# Shaping a minibinder against bacterial TsaE

TsaE is a bacterial protein involved in making threonylcarbamoyladenosine, a modified nucleoside of tRNA.

Target sequence: MPVVKRFLSDEAATIAFARQLFEHLPENFAGWTVLLSGELGAGKSTFARALINAAGHVGPVPSPTYTLVEPYNVSRGTIYHIDLYRVSDEEELRYLGWNELDDGFRLVEWPDRAPGLSAQADLQLTLAYEGDGRQLELSGLSDRGAALVNTLTPV

Its binding partner here is a 70-residue minibinder with two helices.

Starting design: MDPEEFLRRIFERIQFRRELLRKFVRRVLAGGGGSEEEIEKAIEFQLRVVRREFEEAIEYLRRRRRRRRR

Predicted complex (target, then binder):
Amino acid sequence: MPVVKRFLSDEAATIAFARQLFEHLPENFAGWTVLLSGELGAGKSTFARALINAAGHVGPVPSPTYTLVEPYNVSRGTIYHIDLYRVSDEEELRYLGWNELDDGFRLVEWPDRAPGLSAQADLQLTLAYEGDGRQLELSGLSDRGAALVNTLTPV
Amino acid sequence: MDPEEFLRRIFERIQFRRELLRKFVRRVLAGGGGSEEEIEKAIEFQLRVVRREFEEAIEYLRRRRRRRRR
């Protein structure tokens, strides 16, 4: 499982990495699933906003903590911003409509509320506090996710 | 955000949920994993989410009124 590690000194560094990740996604990103892990305040929502903005969305991108799923229609397709914080049971993922969201890109906050997601996800991104900044770790969980991670370590 | 745009976005999200639920029901009725009991559970789940969306709308309007009164 390939892994990229980066120190992010500030919010601008988080935004820059999100744009870099977006630029390495395929033009047809339907069916991709990316898991965002980290403590409260570690930058998951900043990363999610930056990725969705890089994809062409103009405007705010609040975490959908109460709504659970927010669609963003962009030129490459639909990005589903998903927040599982209030999901009490992994079974509720089905009632949320998880299986009906595979026509787009699924960006998931608080994936630990549904531990089985790692078996079907492409990437896991972890943000942790480190000094005055953040340590980012990006793991390829699927074949295509691993291929993307390998392209982020240029020769 | 002005109230008309705020409410329009809420109704768009509700329409999105209606479409998700319709797809879920169609999949279950075609034998794609689930039962009619699960359709009931899916409807109940989505109803809880929609309630939260309307509660947010009410709070937005209350905050807006408080701001104007100051």

The site on TsaE combines a strand surface (V69, E70, P71, Y80), several loop residues (including P60, P62, Y66, T67, L68 and R86) and a helical region. In that region, Y95, L96 and L101 offer hydrophobic surface among the charges of E92, R94 and E100. The binder's first helix runs from the strands toward target E100, while its second reaches from R94 to Y66.

Every structure and every statement about binding here comes from computation, and none from experiment. Each variant is built on the best design so far and compared with it, and all replacements are in the binder.

## Q46K

The predicted effect of Q46K is negative. In the second helix, glutamine 46 hydrogen-bonds to the backbone of target Y95 and L96, whereas the lysine finds no lasting partner. Burying a charge without good hydrogen bonds is costly, which may explain the result. The starting design is retained.

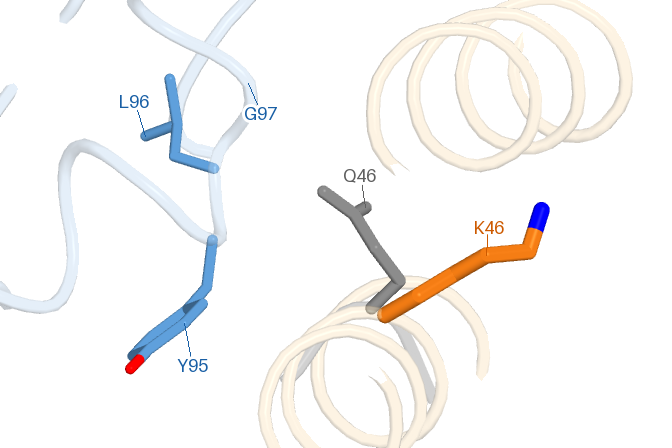
Q46K beside target Y95, L96 and G97, with the old side chain in gray, the new one in orange and target residues in blue. In every panel, a dashed line is a polar contact in that particular model; only those that persist from model to model count as bonds in the text.

## F16L, R27Y and Q46I

Together, F16L, R27Y and Q46I have a strongly negative predicted effect and are discarded. Binder F16 had rested on target V69, P71 and Y80, R27 had formed a salt bridge with target E100, and Q46 had bonded to the target backbone. Leucine offers less surface than phenylalanine, tyrosine lacks the charge, and isoleucine has no polar side-chain atoms. The variant cannot be placed reliably on the target, and any of these changes could be responsible.

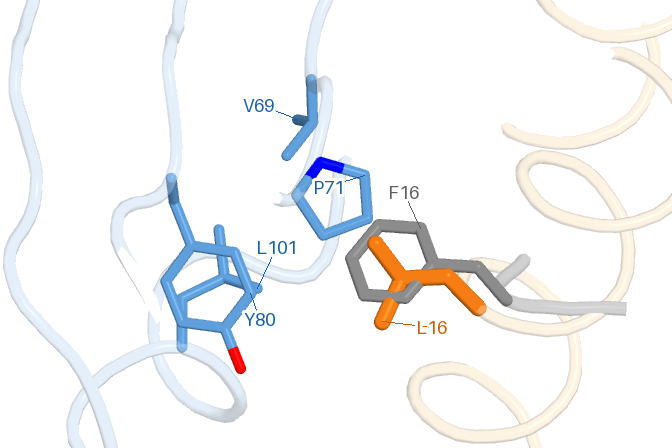
F16L, overlaid on the earlier design's pose, with target V69, P71, Y80 and L101.

## E38W, A42K and F45L

For E38W, A42K and F45L, the predicted effect is strongly negative, so none is kept. All lie in the second helix, where binder E38 had paired with target R94, A42 had touched Y95, and F45 had nestled among L68, E92, Y95 and L96. No dependable binding geometry emerges. A lost charge pair, crowding by the lysine and a poorly filled hydrophobic patch are all plausible causes.

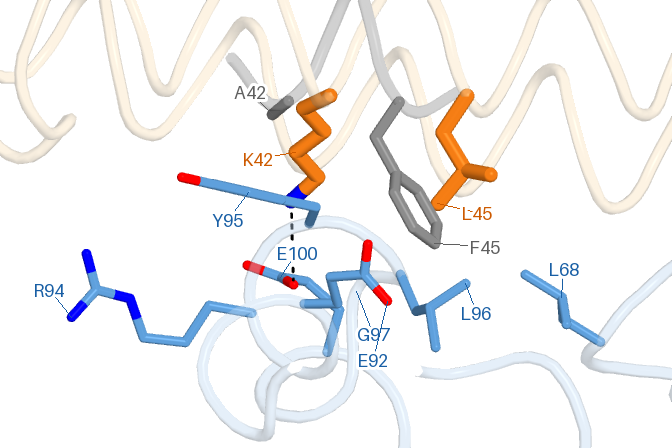
F45L and A42K with target L68, E92, R94, Y95, L96, G97 and E100.

## F24V, R27Y and F45Y

Combining F24V, R27Y and F45Y gives a large negative predicted effect, and the starting design stands. Binder F24 and R27 had both met target E100, one by packing and the other by charge. Valine shortens the first, tyrosine neutralizes the second, and F45Y adds a hydroxyl to the ring that sat against target L68 and L96. With the variant's placement uncertain, these contributions cannot be separated.

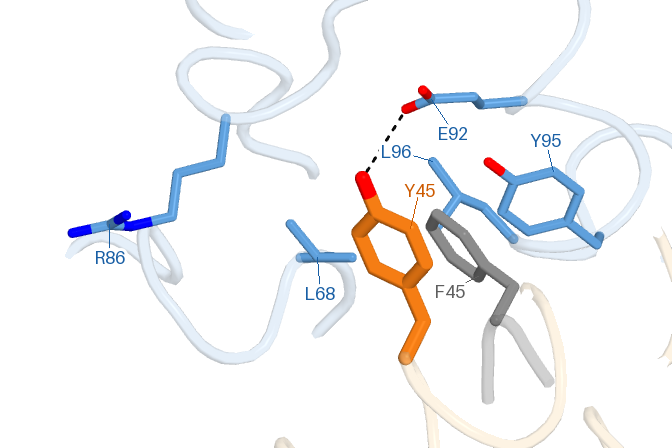
F45Y with target L68, R86, E92, Y95 and L96.

## R27Y

R27Y alone has a strongly negative predicted effect and is rejected. Exchanging this first-helix arginine for tyrosine is enough to leave the complex without a trustworthy model, suggesting that its salt bridge to target E100 helps anchor the binder. It could also account for both earlier combinations containing R27Y, so those say little about their other replacements.

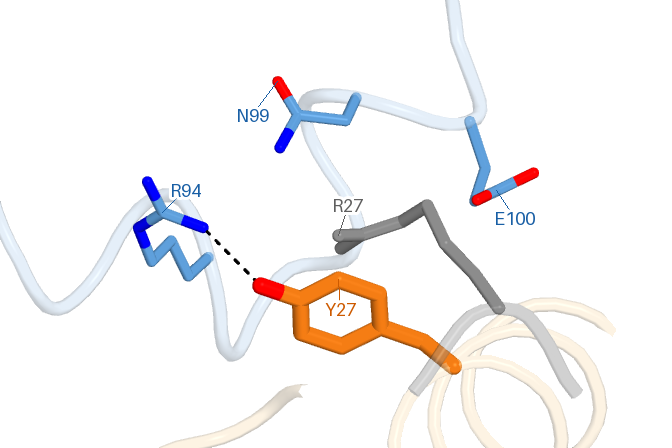
R27Y near target R94, N99 and E100.

## R48Y

With R48Y, the predicted effect is negative, and the arginine stays. From the second helix it forms a salt bridge with target E92, while the tyrosine makes no persistent contact. A flexible, positive side chain appears to suit this acidic neighbor better than a neutral ring.

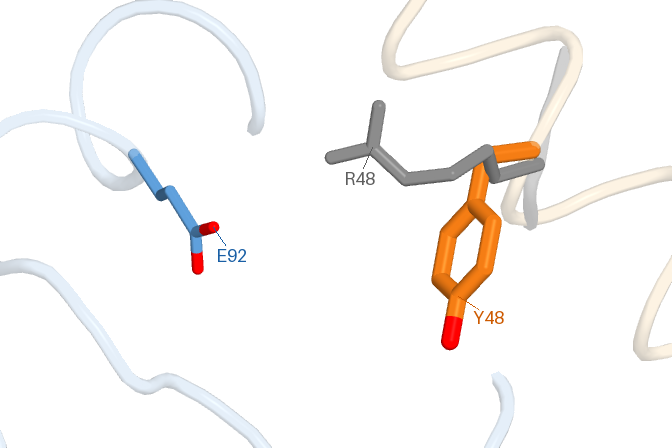
R48Y and target E92.

## R9Y, R52Y and E53I

The predicted effect of R9Y, R52Y and E53I is positive. In the first helix, R9 had only grazed target P60, but Y9 lies against both P60 and P62. In the second, Y52 keeps the arginine's contact with target Y66 and adds T67, while I53 touches T67 as the glutamate did.

Aromatic rings pack well on prolines, and isoleucine can cover a threonine methyl group without burying a charge. These loops may therefore prefer uncharged partners, although no single replacement can be credited. All three are carried forward.

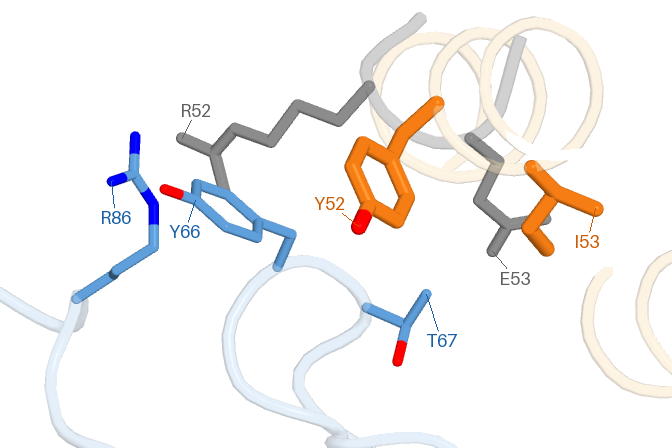
R52Y and E53I with target Y66, T67 and R86.

## K41I

K41I has a positive predicted effect and joins the best design so far. Both side chains pack from the second helix onto target Y95. Around them, binder A42 regains Y95, F24 reaches target R94 and L20 meets E100, while F45 loses Y95 and R27 loses N99. The branched isoleucine may settle this region into a better fit, though the contacts show no single cause.

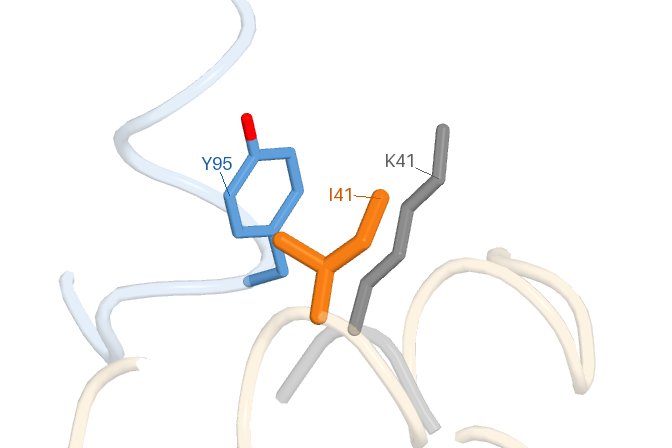
K41I against target Y95.

## R69G

The predicted effect of R69G is neutral, and it is not adopted. Binder position 69 lies in the C-terminal tail, where neither arginine nor glycine engages the target steadily.

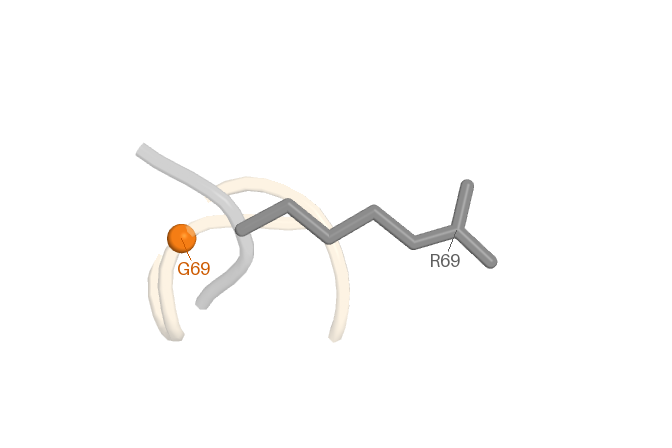
R69G, with no target residue near enough to draw.

## Q46K with isoleucine at position 41

In this background, Q46K has a negative predicted effect and is set aside. The glutamine now only brushes target L96, and the lysine again has no stable partner. Binder R17 gains a salt bridge to target E70 and E38 a hydrogen bond to Y95, but A42 loses Y95. Added contacts elsewhere do not seem to compensate for an unpaired lysine.

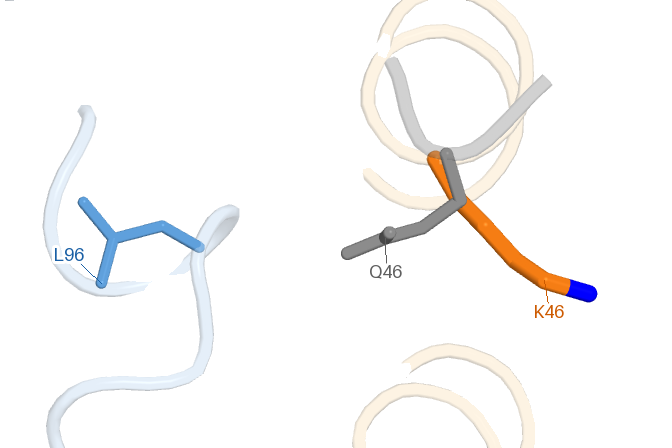
Q46K beside target L96.

## M1A, R13Q and I41L

For M1A, R13Q and I41L, the predicted effect is negative, and none is retained. Alanine loses the N-terminal methionine's contact with target P60. Binder R13 had packed on target P62 and formed a salt bridge with E70, whereas glutamine keeps only a hydrogen bond to E70. Leucine 41 still touches target Y95. Weaker charge pairing and thinner coverage of the prolines are reasonable explanations, but neither is tested alone.

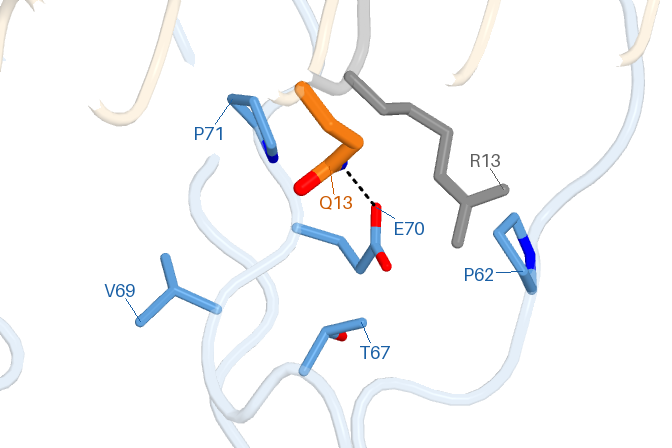
R13Q with target P62, T67, V69, E70 and P71.

## Y9R, F16W and G34Q

Y9R, F16W and G34Q together have a negative predicted effect and are dropped. Restoring arginine at binder position 9 trades packing on target P60 and P62 for glancing contact with H57 and P60. Tryptophan 16 keeps the phenylalanine's partners and also reaches target L101, while glutamine in the connecting loop loses glycine's faint contact with R94. Losing the tyrosine may be the main cost, but the larger ring or the altered loop could also contribute.

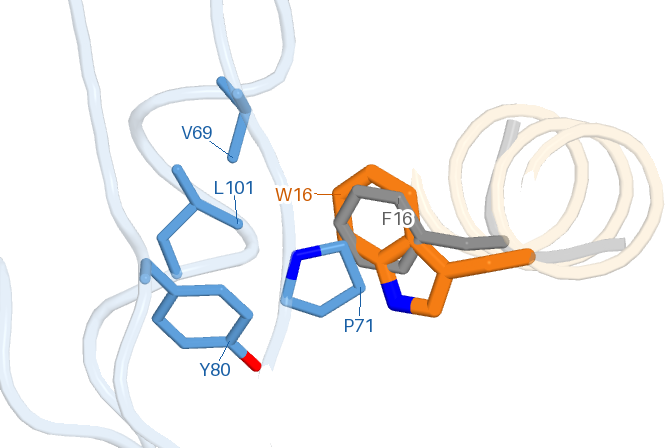
F16W with target V69, P71, Y80 and L101.

## R17H, I41K and Q46K

The combination of R17H, I41K and Q46K has a positive predicted effect and becomes the best design so far. Binder R17 had hydrogen-bonded to the backbone of target T67 and V69, and histidine keeps the T67 bond. Position 41 returns to lysine, still against target Y95. Where Q46 had barely reached target L96, K46 now hydrogen-bonds to its backbone. Binder Y9 also leaves target P60 and gains a hydrogen bond to E70.

Lysine 46 thus has the partner it lacked in both earlier variants. The shorter, largely neutral histidine may permit a slightly different seating, but the gain can only be assigned to the set, which even undoes a previously favorable replacement.

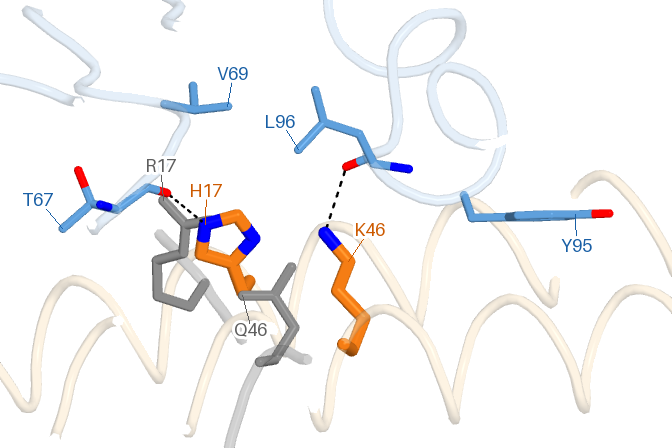
R17H and Q46K with target T67, V69, Y95 and L96.

## P3V, A30R and E56G

The predicted effect of P3V, A30R and E56G is neutral, so the design is unchanged. Binder positions 3 and 30 make no regular target contact before or after. Glycine 56 gives up most of the glutamate's packing on target Y66, and binder Y52 loses that ring too, while H17 gains target V69. Contact with Y66 seems to have some slack.

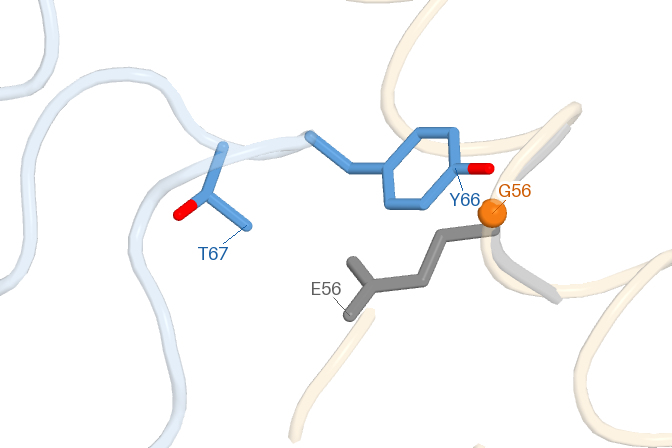
E56G near target Y66 and T67.

## R8D

R8D is neutral in its predicted effect and is not kept. Neither side chain at this first-helix position holds onto the target, which probably explains why even a charge reversal matters so little.

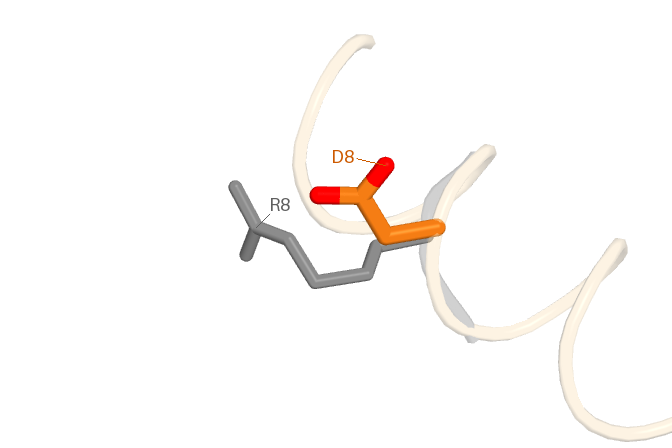
R8D, with no target residue within drawing range.

## L47A, E56G and R69G

With L47A, E56G and R69G, the predicted effect is negligible, and none is carried forward. Binder positions 47 and 69 stay clear of the target. Glycine 56 again only skims target Y66, and binder Y52 slips from Y66 and L68. Binder F24 gains target E100, while R27 approaches the like charge of target R94, with no evident net consequence.

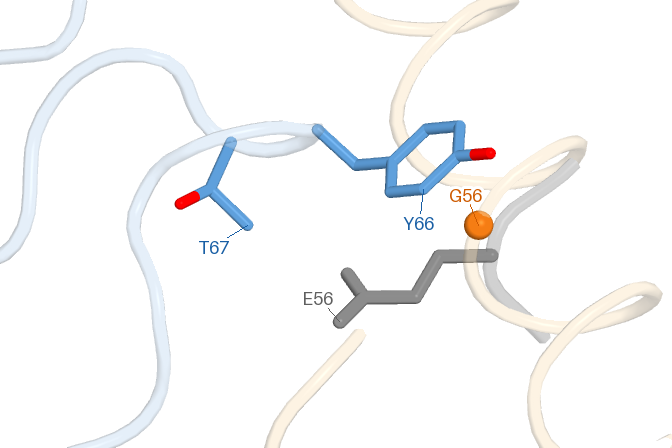
E56G beside target Y66 and T67.

## L7V, E56G and R64D

L7V, E56G and R64D likewise have a neutral predicted effect and are left out. Binder positions 7 and 64 have no steady target partners in either form, so the only interface change is reduced contact between position 56 and target Y66. This supports the inference that the glutamate contributes little.

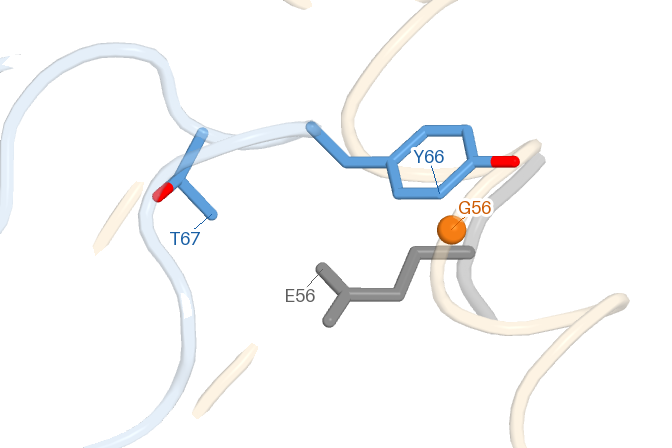
E56G with target Y66 and T67.

## Q15E

For Q15E, the predicted effect is neutral, and glutamine remains. Neither residue at this first-helix position makes sustained contact with TsaE, so the added charge apparently goes unfelt at the interface.

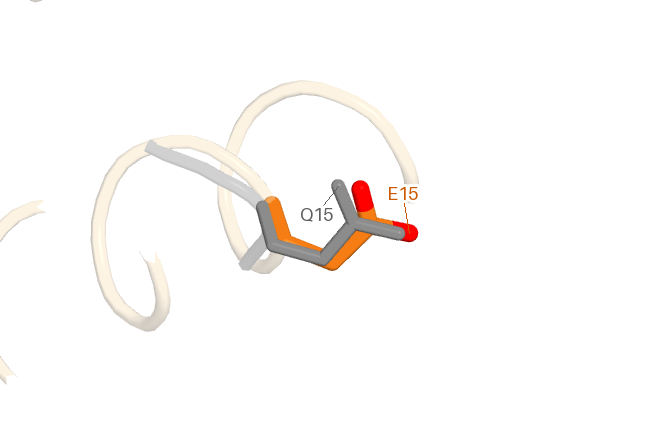
Q15E, with no target residue close enough to show.

## What TsaE asks of a binder

The best design overall is the variant made by R17H, I41K and Q46K. It differs from the start by R9Y, R17H, Q46K, R52Y and E53I, and its predicted binding is far better, with a confidently modelled interface.

Final design: MDPEEFLRYIFERIQFHRELLRKFVRRVLAGGGGSEEEIEKAIEFKLRVVRYIFEEAIEYLRRRRRRRRR

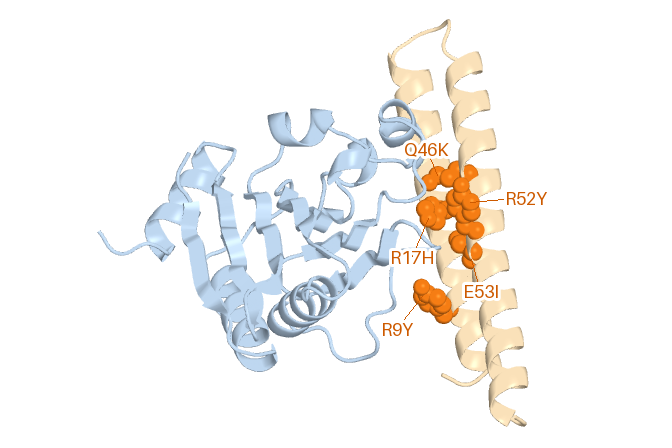
The final complex, with the target in pale blue, the binder in pale orange and side chains that differ from the start as orange spheres.

The predictions favor hydrophobic packing bordered by matched charges. Binder F16 covers target V69, P71 and Y80, L20 meets L101, and F45 sits among L68, E92, Y95 and L96, although none of these is tested singly. The clearest requirements are arginine at binder position 27, facing target E100, and at 48, facing E92. Binder R13 with target E70 and binder E38 with target R94 complete the charge pairs.

Along the target's loops, the models favor binder Y9, Y52 and I53 as a group, against P62, Y66 and T67. Binder position 41 needs a side chain that can lie on target Y95, with isoleucine or lysine serving according to context. Position 46 appears to need a hydrogen-bond donor directed at the target L96 backbone, and lysine is favored only in the company of H17 and K41.

The predictions argue against exchanging the paired arginines at 27 and 48 for tyrosine, or introducing a charge that finds no partner at the interface. They offer little reward for changing binder position 56 or the residues tested away from the target.